# Side-chain replacements in a nanobody against a Flavobacteriaceae Hpt domain

The starting design is a nanobody (VHH) modelled against a mostly helical face of an Hpt domain-containing protein from Flavobacteriaceae.

Target: MTEQPNLEYINQLSGDDMDFKQQFITILKEEFPLEKEVYYDHVENARLKQTADIVHKIKHKFNILGLHNSYEVAVRYEKELLEGRTHSETEFKSILKKVETYLDII

Starting nanobody: EVQLVESGGGLVQPGGSLRLSCAASGGTSGSYAWGWFRQAPGKEREFVAAIEVPYGLTAYADSVKGRFTISADNSKNTAYLQMNSLKPEDTAVYYCAKFYPGSSKDWGQGTLVTVSS

Here is the predicted structure of the unmutated complex.
């Protein structure tokens, strides 16, 4: 079964507080595109250490959105980058597109 | 597992204040949240407040908004619940919880708050 992004965690935390839920979603919608741009910039310039740093930040949004397998991909990719490898790059980029699409429709 | 210890409960008069603390053993990086719940005698456990890390967003039950404030000190791995303008209906055992994305909650043992004349 392919995992899909969702709001289960955010809903657990919010209870009935719709302002909390909206603020959390707004933060994700505002931060993710900027982090994605930083990621591509570092990738384009082969800055592997800086790429690892931004992957580290981005992966937490995967967990918040219920993408726990994708989080583990990011953990593996972060380690690869610190060791000079990029084996998980294509898979990570596909996850970024999935998150981007989801954040656009919610 | 993470162990949670609540403290600060007690007997207080209506209109009074108490501050609850919840200390956790063990830490985690990334996203997590603290929650406070309460259970009055003969009632189901109900949500009181939550604060998420790292953004610091807070949520409150309608019954406590404006009177209770949740906060956290991440360096001490501790959450707090400041309870002001206490009412008899706030009488309950208060439980803290620590939430992680994709995991079960970890619960403390509870601390009793009694609001009575």
């Amino acid at each position: 079964m392919t995992e899909q992004p969702n709001l289960e965690y955010i809903n657990q935390l919010s209870g009935d507080d719709m302002d909390f839920k909206q603020q959390f979603i707004t933060i994700l919608k505002e931060e993710f595109p900027l982090e994605k741009e930083v990621y591509y910039d570092h990738v384009e310039n082969a800055r592997l250490k800086q790429t690892a740093d931004i992957v580290h930040k981005i992966k937490h949004k995967f967990n918040i959105l219920g993408l726990h397998n994708s989080y583990e991909v990011a953990v593996r990719y972060e380690k690869e980058l610190l060791e000079g490898r990029t084996h998980s790059e294509t898979e990570f980029k596909s996850i970024l597109k999935k998150v981007e699409t989801y954040l656009d429709i919610i | 597992e993470v162990q949670l210890v609540e403290s600060g409960g007690g007997l207080v008069q209506p209109g009074g204040s108490l501050r609850l603390s919840c200390a956790a053993s063990g830490g985690t990086s990334g996203s997590y949240a603290w929650g406070w719940f309460r259970q009055a005698p003969g009632k189901e456990r109900e949500f009181v407040a939550a604060i998420e890390v790292p953004y610091g967003l807070t949520a409150y039950a309608d019954s406590v908004k404006g009177r209770f404030t949740i906060s956290a000190d991440n360096s001490k791995n501790t959450a707090y619940l400041q309870m002001n303008s206490l009412k008899p209906e706030d009488t309950a055992v208060y439980y803290c919880a620590k939430f992680y994305p994709g995991s079960s909650k970890d619960w403390g043992q509870g601390t009793l708050v009694t609001v009575s004349s």

Numbering is sequential along each chain and follows no antibody scheme. All structures and changes in binding described here come from calculation, and none has been checked by experiment.

CDR2 supplies much of the starting interface. Its E52, Y55, L57 and A59 cover a largely hydrophobic target patch around F20, F24 and I27, and Y55 hydrogen-bonds to target E31 and K61. The backbone of framework Y60 hydrogen-bonds to target D17. In CDR1 and CDR3, A33 and F99 meet target L13, S31 meets target I64, and P101 lies against target Y9 and N63.

## Candidate 1: A33Y + A59L

Binder A33 touches target L13, while binder A59 sits against target S14, D17 and F20. Enlarging both is computed to be strongly unfavorable, and the model finds no reliable binding pose. Crowding is a plausible cause, though either replacement could be responsible.

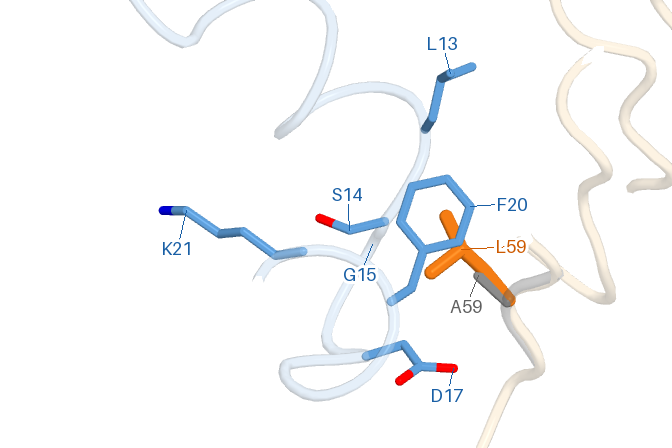
A59L overlaid on the earlier pose near target S14, D17 and F20, with the old side chain gray, the new one orange and target residues blue. These views use one predicted model apiece and draw its polar contacts as dashes; only those that persist from model to model count as bonds in the text.

## Candidate 2: F99W

In CDR3, F99 contacts target L13. With tryptophan here, predicted affinity is much higher, and this becomes the best design so far. W99 keeps L13, extends to target Y9 and Q12, and hydrogen-bonds to Q12. The indole probably helps by offering both a broader surface and an NH donor, which phenylalanine lacks.

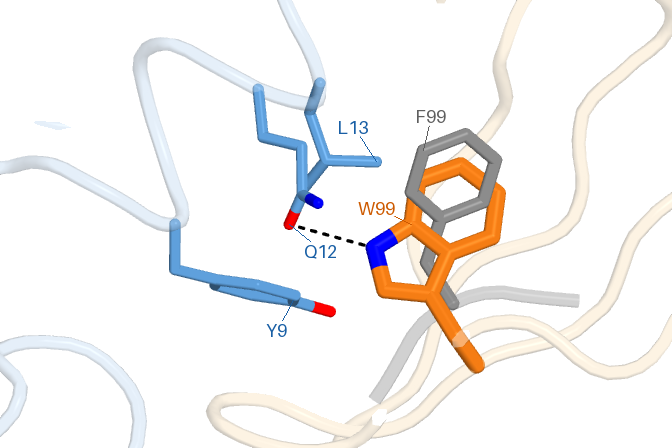
F99W with target Y9, Q12 and L13.

## Candidate 3: A59Y

This time binder A59, beside target S14, D17 and F20, changes alone. The calculation strongly disfavors tyrosine and yields no trustworthy pose. Together with candidate 1, this suggests that the backbone lies too close to the target here for a bulky side chain.

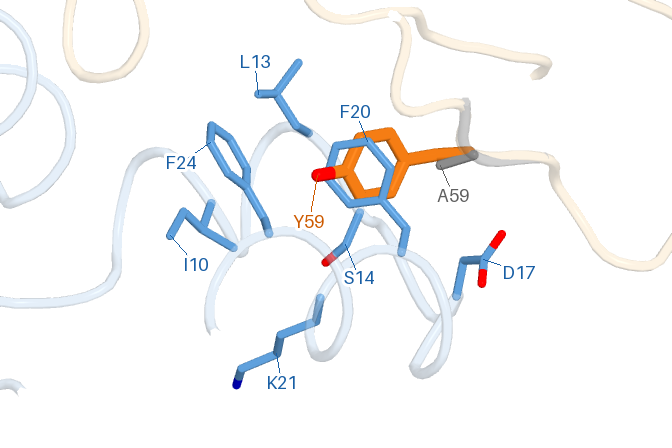
A59Y overlaid on the earlier pose near target S14, D17 and F20.

## Candidate 4: E52D

Binder E52 rests against target F20 and F24. Shortening it to aspartate is computed to be unfavorable. D52 hydrogen-bonds to target Y9 and touches L13 and F24, but loses F20. Neighboring contacts also rearrange, with binder L57 leaving target Q23, for example. A charge on a shorter side chain may be harder to accommodate in these nonpolar surroundings, despite the hydrogen bond.

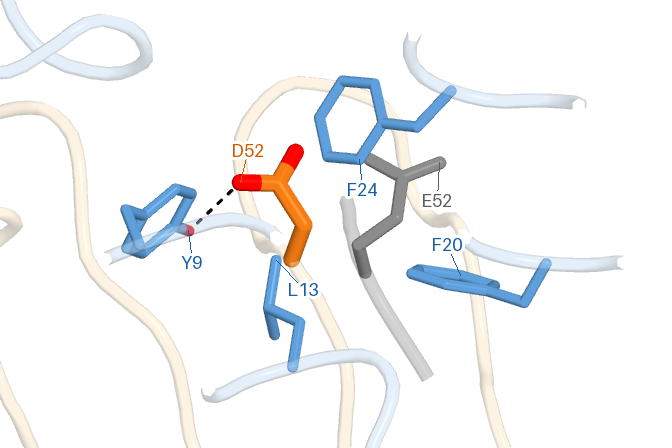
E52D with target Y9, L13, F20 and F24.

## Candidate 5: E52Y + Y100E

Binder E52, against target F20 and F24, changes together with Y100, which only grazes target Y9. The pair is strongly favored by the calculation and joins W99 in the best design so far.

Y52 contacts target Y9, L13 and F24, and framework F47 now meets target L13, S14 and G15, although binder S31 loses target I64. E100 remains peripheral. Exchanging a carboxylate for an aromatic ring in a hydrophobic patch is the likely benefit, but neither replacement is tested alone.

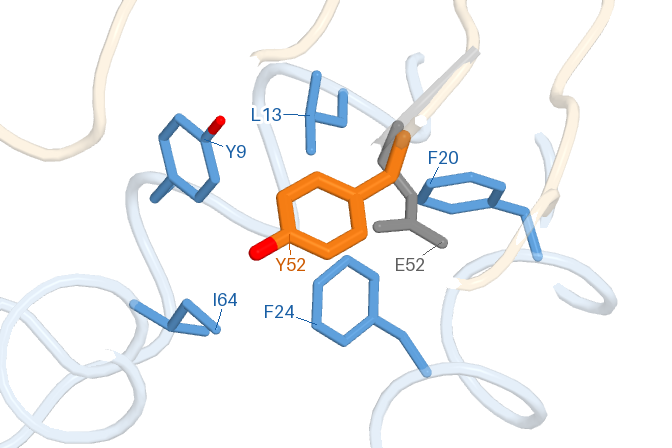
E52Y with target Y9, L13, F20, F24 and I64.

## Candidate 6: Y52G

Glycine removes the binder ring that spans target Y9, L13 and F24. Predicted affinity is far lower, with no dependable pose, so Y52 stays. The replacement probably leaves a cavity in the interface and may also loosen CDR2.

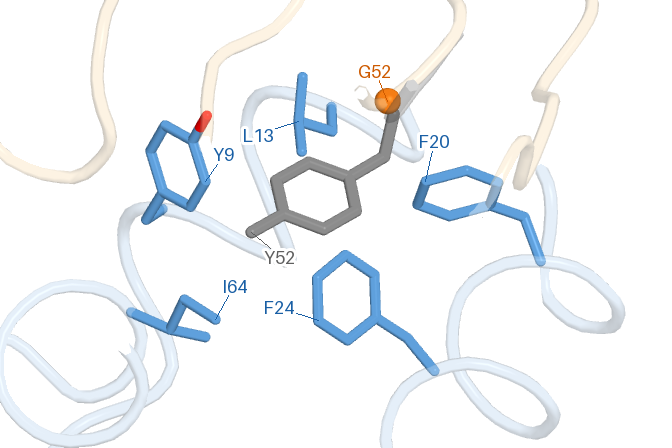
Y52G overlaid on the earlier pose near target Y9, L13 and F24.

## Candidate 7: P101T + G102Y

Binder P101 lies against target Y9, N63 and I64, while G102 just brushes target H68. The calculation is essentially indifferent to this pair, and it is not kept. T101 makes only faint contact, whereas Y102 reaches target E8, Y9 and G66 and forms a backbone hydrogen bond to Q12. Gains at one position may offset losses at the other.

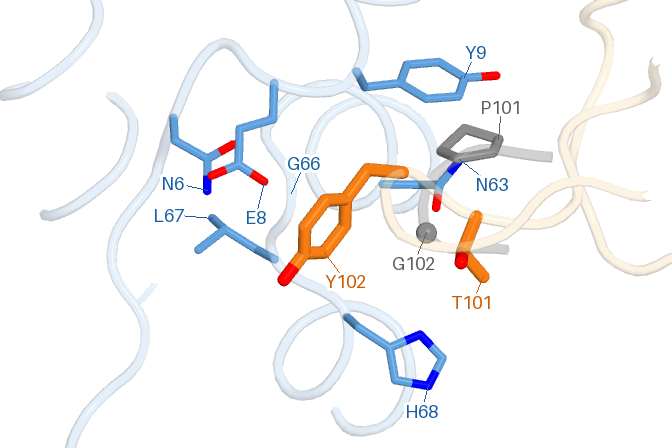
P101T + G102Y with target E8, Y9, N63, G66 and H68.

## Candidate 8: L57F

Binder L57 nestles among target F20, Q23, F24 and I27. Phenylalanine is computed to be highly unfavorable. It touches the same residues, while binder A33 loses target L13 and binder Y32 gains a hydrogen bond to target H60. These contacts do not explain so large a penalty, though a flat, rigid ring may fit less comfortably than leucine.

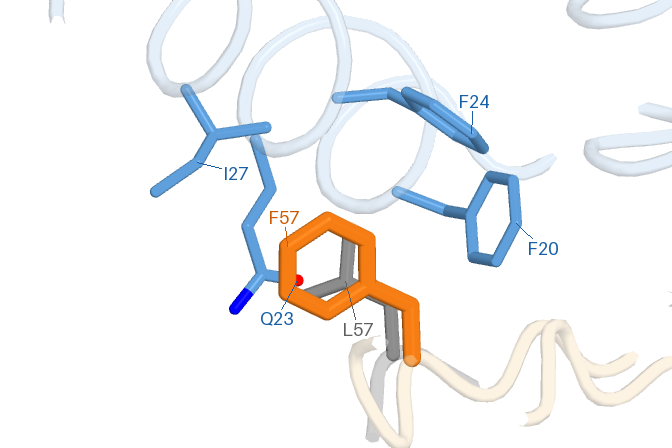
L57F with target F20, Q23, F24 and I27.

## Candidate 9: Y52H

Histidine puts a smaller, more polar ring where binder Y52 meets target Y9, L13 and F24. Predicted affinity is lower. H52 retains those neighbors, adds target I64 and hydrogen-bonds to Y9, but binder F47 loses target L13, S14 and G15. As with aspartate, a hydrogen bond to Y9 appears to be a poor substitute for broad nonpolar contact.

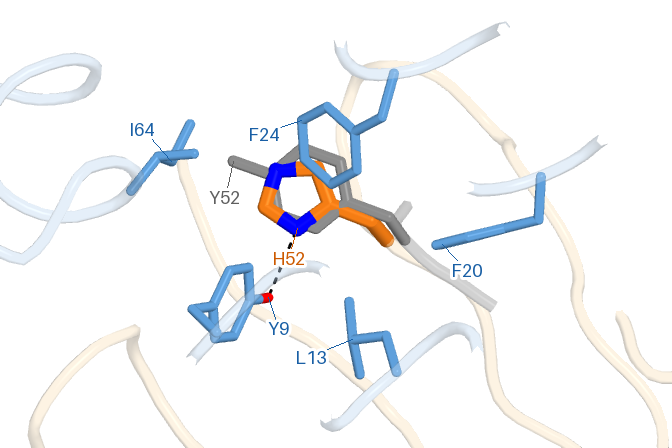
Y52H with target Y9, L13, F24 and I64.

## Candidate 10: Y52L + P101M

Binder Y52 covers target Y9, L13 and F24, and P101 meets target Y9, N63 and I64. This combination is heavily disfavored by the calculation.

The pose shifts, leaving L52 with only target F24 and placing M101 at target H60. The salt bridge from binder K65 to target D17 also disappears. Leucine may be too small to span the tyrosine's patch, although the two effects cannot be separated here.

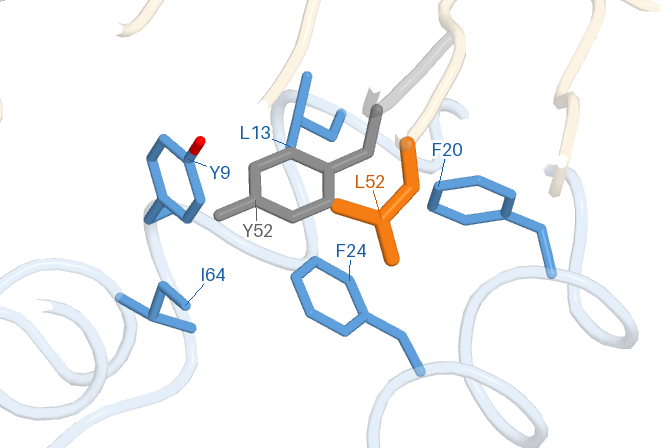
Y52L with target Y9, L13 and F24.

## Candidate 11: P101I + G102D

Binder P101 again contacts target Y9, N63 and I64, with G102 at the fringe of target H68. Predicted affinity is about the same, so proline and glycine remain. I101 keeps N63 and makes a backbone hydrogen bond to H68, while D102 hardly engages the target. The loop seems to trade contacts without a net benefit.

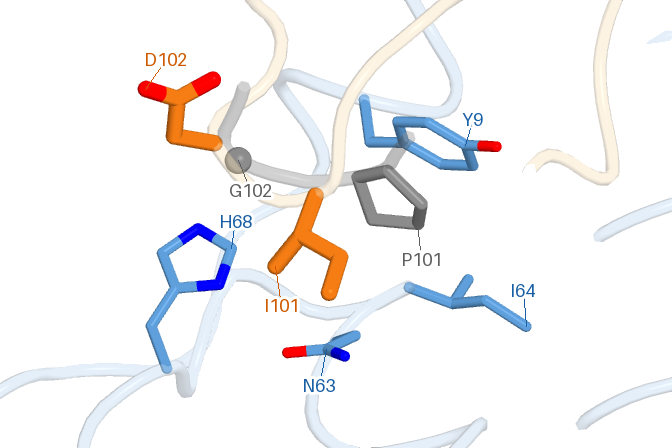
P101I + G102D with target Y9, N63, I64 and H68.

## Candidate 12: P101M + G102S

Methionine replaces binder P101, next to target Y9, N63 and I64, and serine replaces G102, near target H68. The pair is computed to be favorable and is carried into the best design so far.

M101 reaches target N63 and Y71. S102 lies against target Y9 and N63, hydrogen-bonding to N63 through both backbone and side chain. Binder S103 gains target H68 and Y52 gains target I64, while W99 packs less closely with target Q12. A small hydroxyl side chain beside a flexible hydrophobe plausibly lets the loop settle around N63, but the credit belongs to the pair.

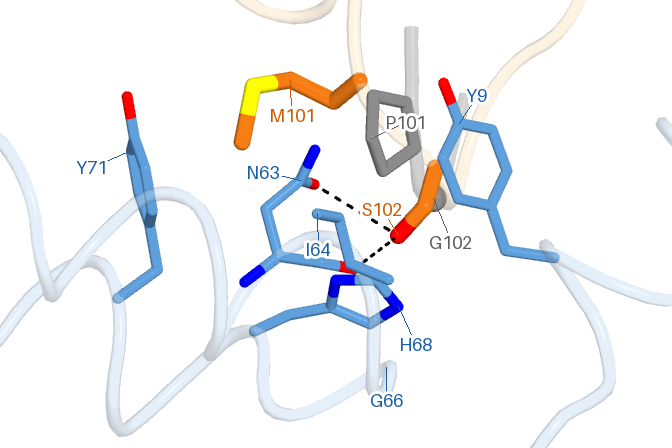
P101M + G102S with target Y9, N63, H68 and Y71.

## Candidate 13: M101Y

Binder M101 touches target N63 and Y71. The calculation disfavors tyrosine in its place. Y101 contacts target Y9, N63 and I64 and makes a backbone hydrogen bond to H68, but Y71 is lost. Binder S102 also loses target Y9 and its backbone-mediated bonds with N63, suggesting that the ring pushes its neighbor out of position.

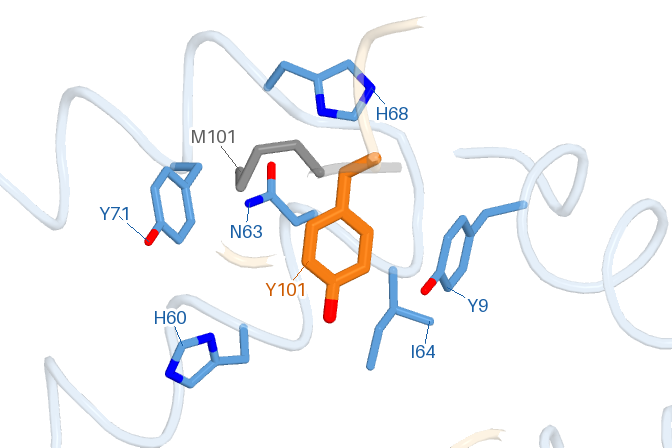
M101Y with target Y9, N63, I64, H68 and Y71.

## Candidate 14: Y52L + L57N

Binder Y52 now contacts target Y9, L13, F24 and I64, while L57 covers target F20, Q23, F24 and I27. Replacing both gives much lower predicted affinity and no credible pose. Shrinking one side chain and making the other polar probably strips too much hydrophobic cover from around F24, though their shares are unknown.

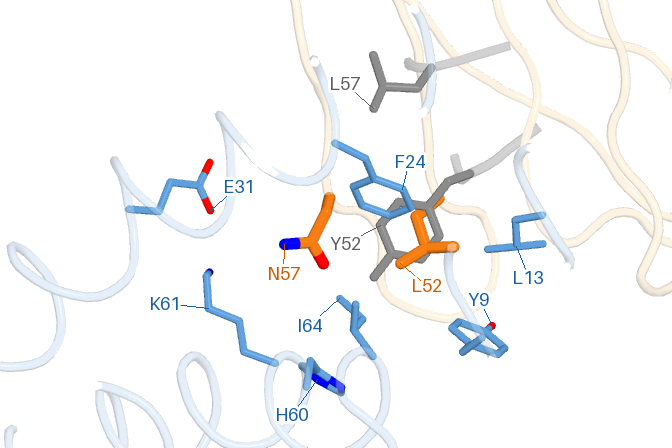
Y52L + L57N with target Y9, L13, F24 and I64.

## Candidate 15: S31T + S102T

Binder S31 has no persistent target contact at this stage, whereas S102 touches target Y9 and hydrogen-bonds to N63. The two threonines are computed to be unfavorable. T31 remains unengaged, T102 contacts only target H68, and binder M101 loses target Y71. The extra methyl at 102 may disrupt the fit around N63, although an effect of S31T cannot be excluded.

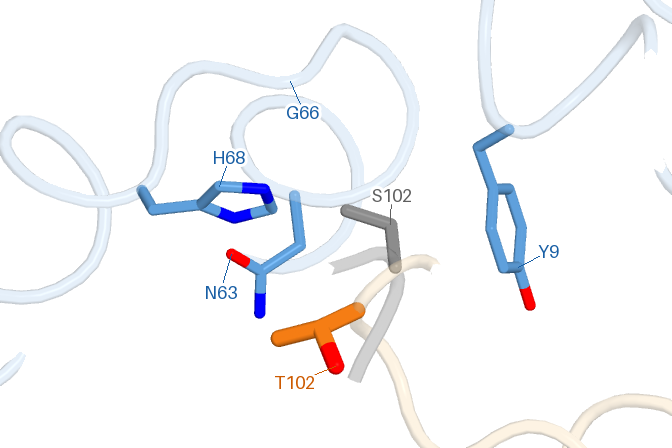
S102T with target Y9, N63 and H68.

## Candidate 16: Y52S + T58M

Binder Y52 spans target Y9, L13, F24 and I64, while T58 only skims target D17 and F20. The calculation strongly disfavors the pair and cannot place the nanobody reliably. Losing the ring could account for this, as with glycine, but T58M is not tested separately.

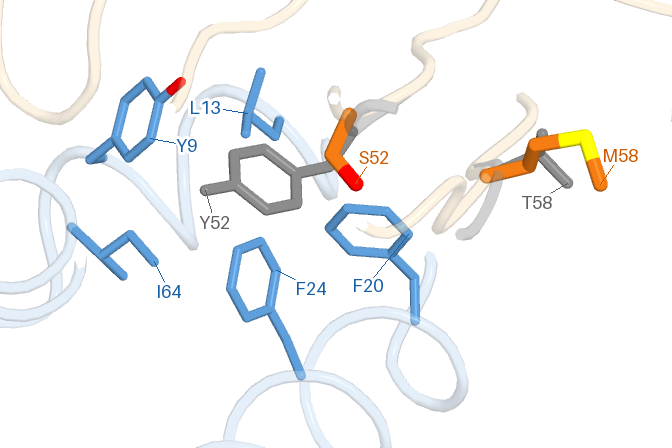
Y52S + T58M overlaid on the earlier pose near target Y9, L13, F24 and I64.

## The final design and what this target wants

Candidate 12 is the best overall, carrying E52Y + F99W + Y100E + P101M + G102S. Its predicted affinity is much higher than that of the starting design, and its interface is modelled with confidence.

Final nanobody: EVQLVESGGGLVQPGGSLRLSCAASGGTSGSYAWGWFRQAPGKEREFVAAIYVPYGLTAYADSVKGRFTISADNSKNTAYLQMNSLKPEDTAVYYCAKWEMSSSKDWGQGTLVTVSS

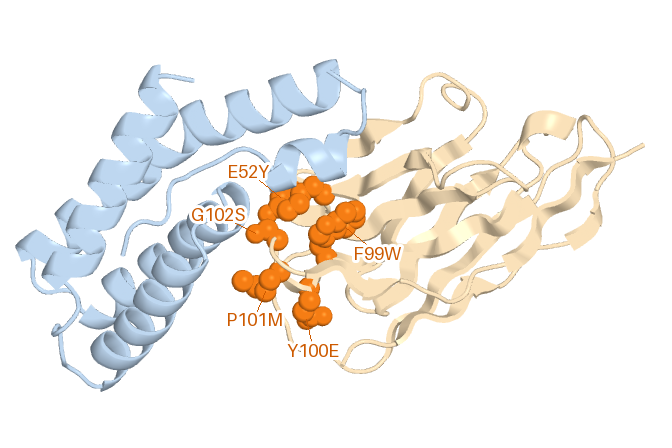
The final complex, with the target pale blue, the binder pale orange and side chains that differ from the start as orange spheres.

The predictions favor well-fitted hydrophobic cover over target Y9, L13, F20 and F24. On the binder, that means a large aromatic ring at 52, where tyrosine does best among those tried, leucine at 57, and tryptophan at 99, which also hydrogen-bonds to target Q12. In CDR3, they favor flexible M101 paired with small, polar S102 around target N63 and Y71.

Binder Y55 bonds to target E31 and K61, and binder Y60 and K65 engage target D17. These positions are never varied, so their importance is inferred from contacts alone.

The predictions argue against bulk at binder position 59, phenylalanine at 57, small or charged residues at 52, tyrosine at 101 and probably threonine at 102. Hydrophobicity or an added hydrogen bond is not enough in these models: the favored side chains fit their own site while letting their neighbors stay in place.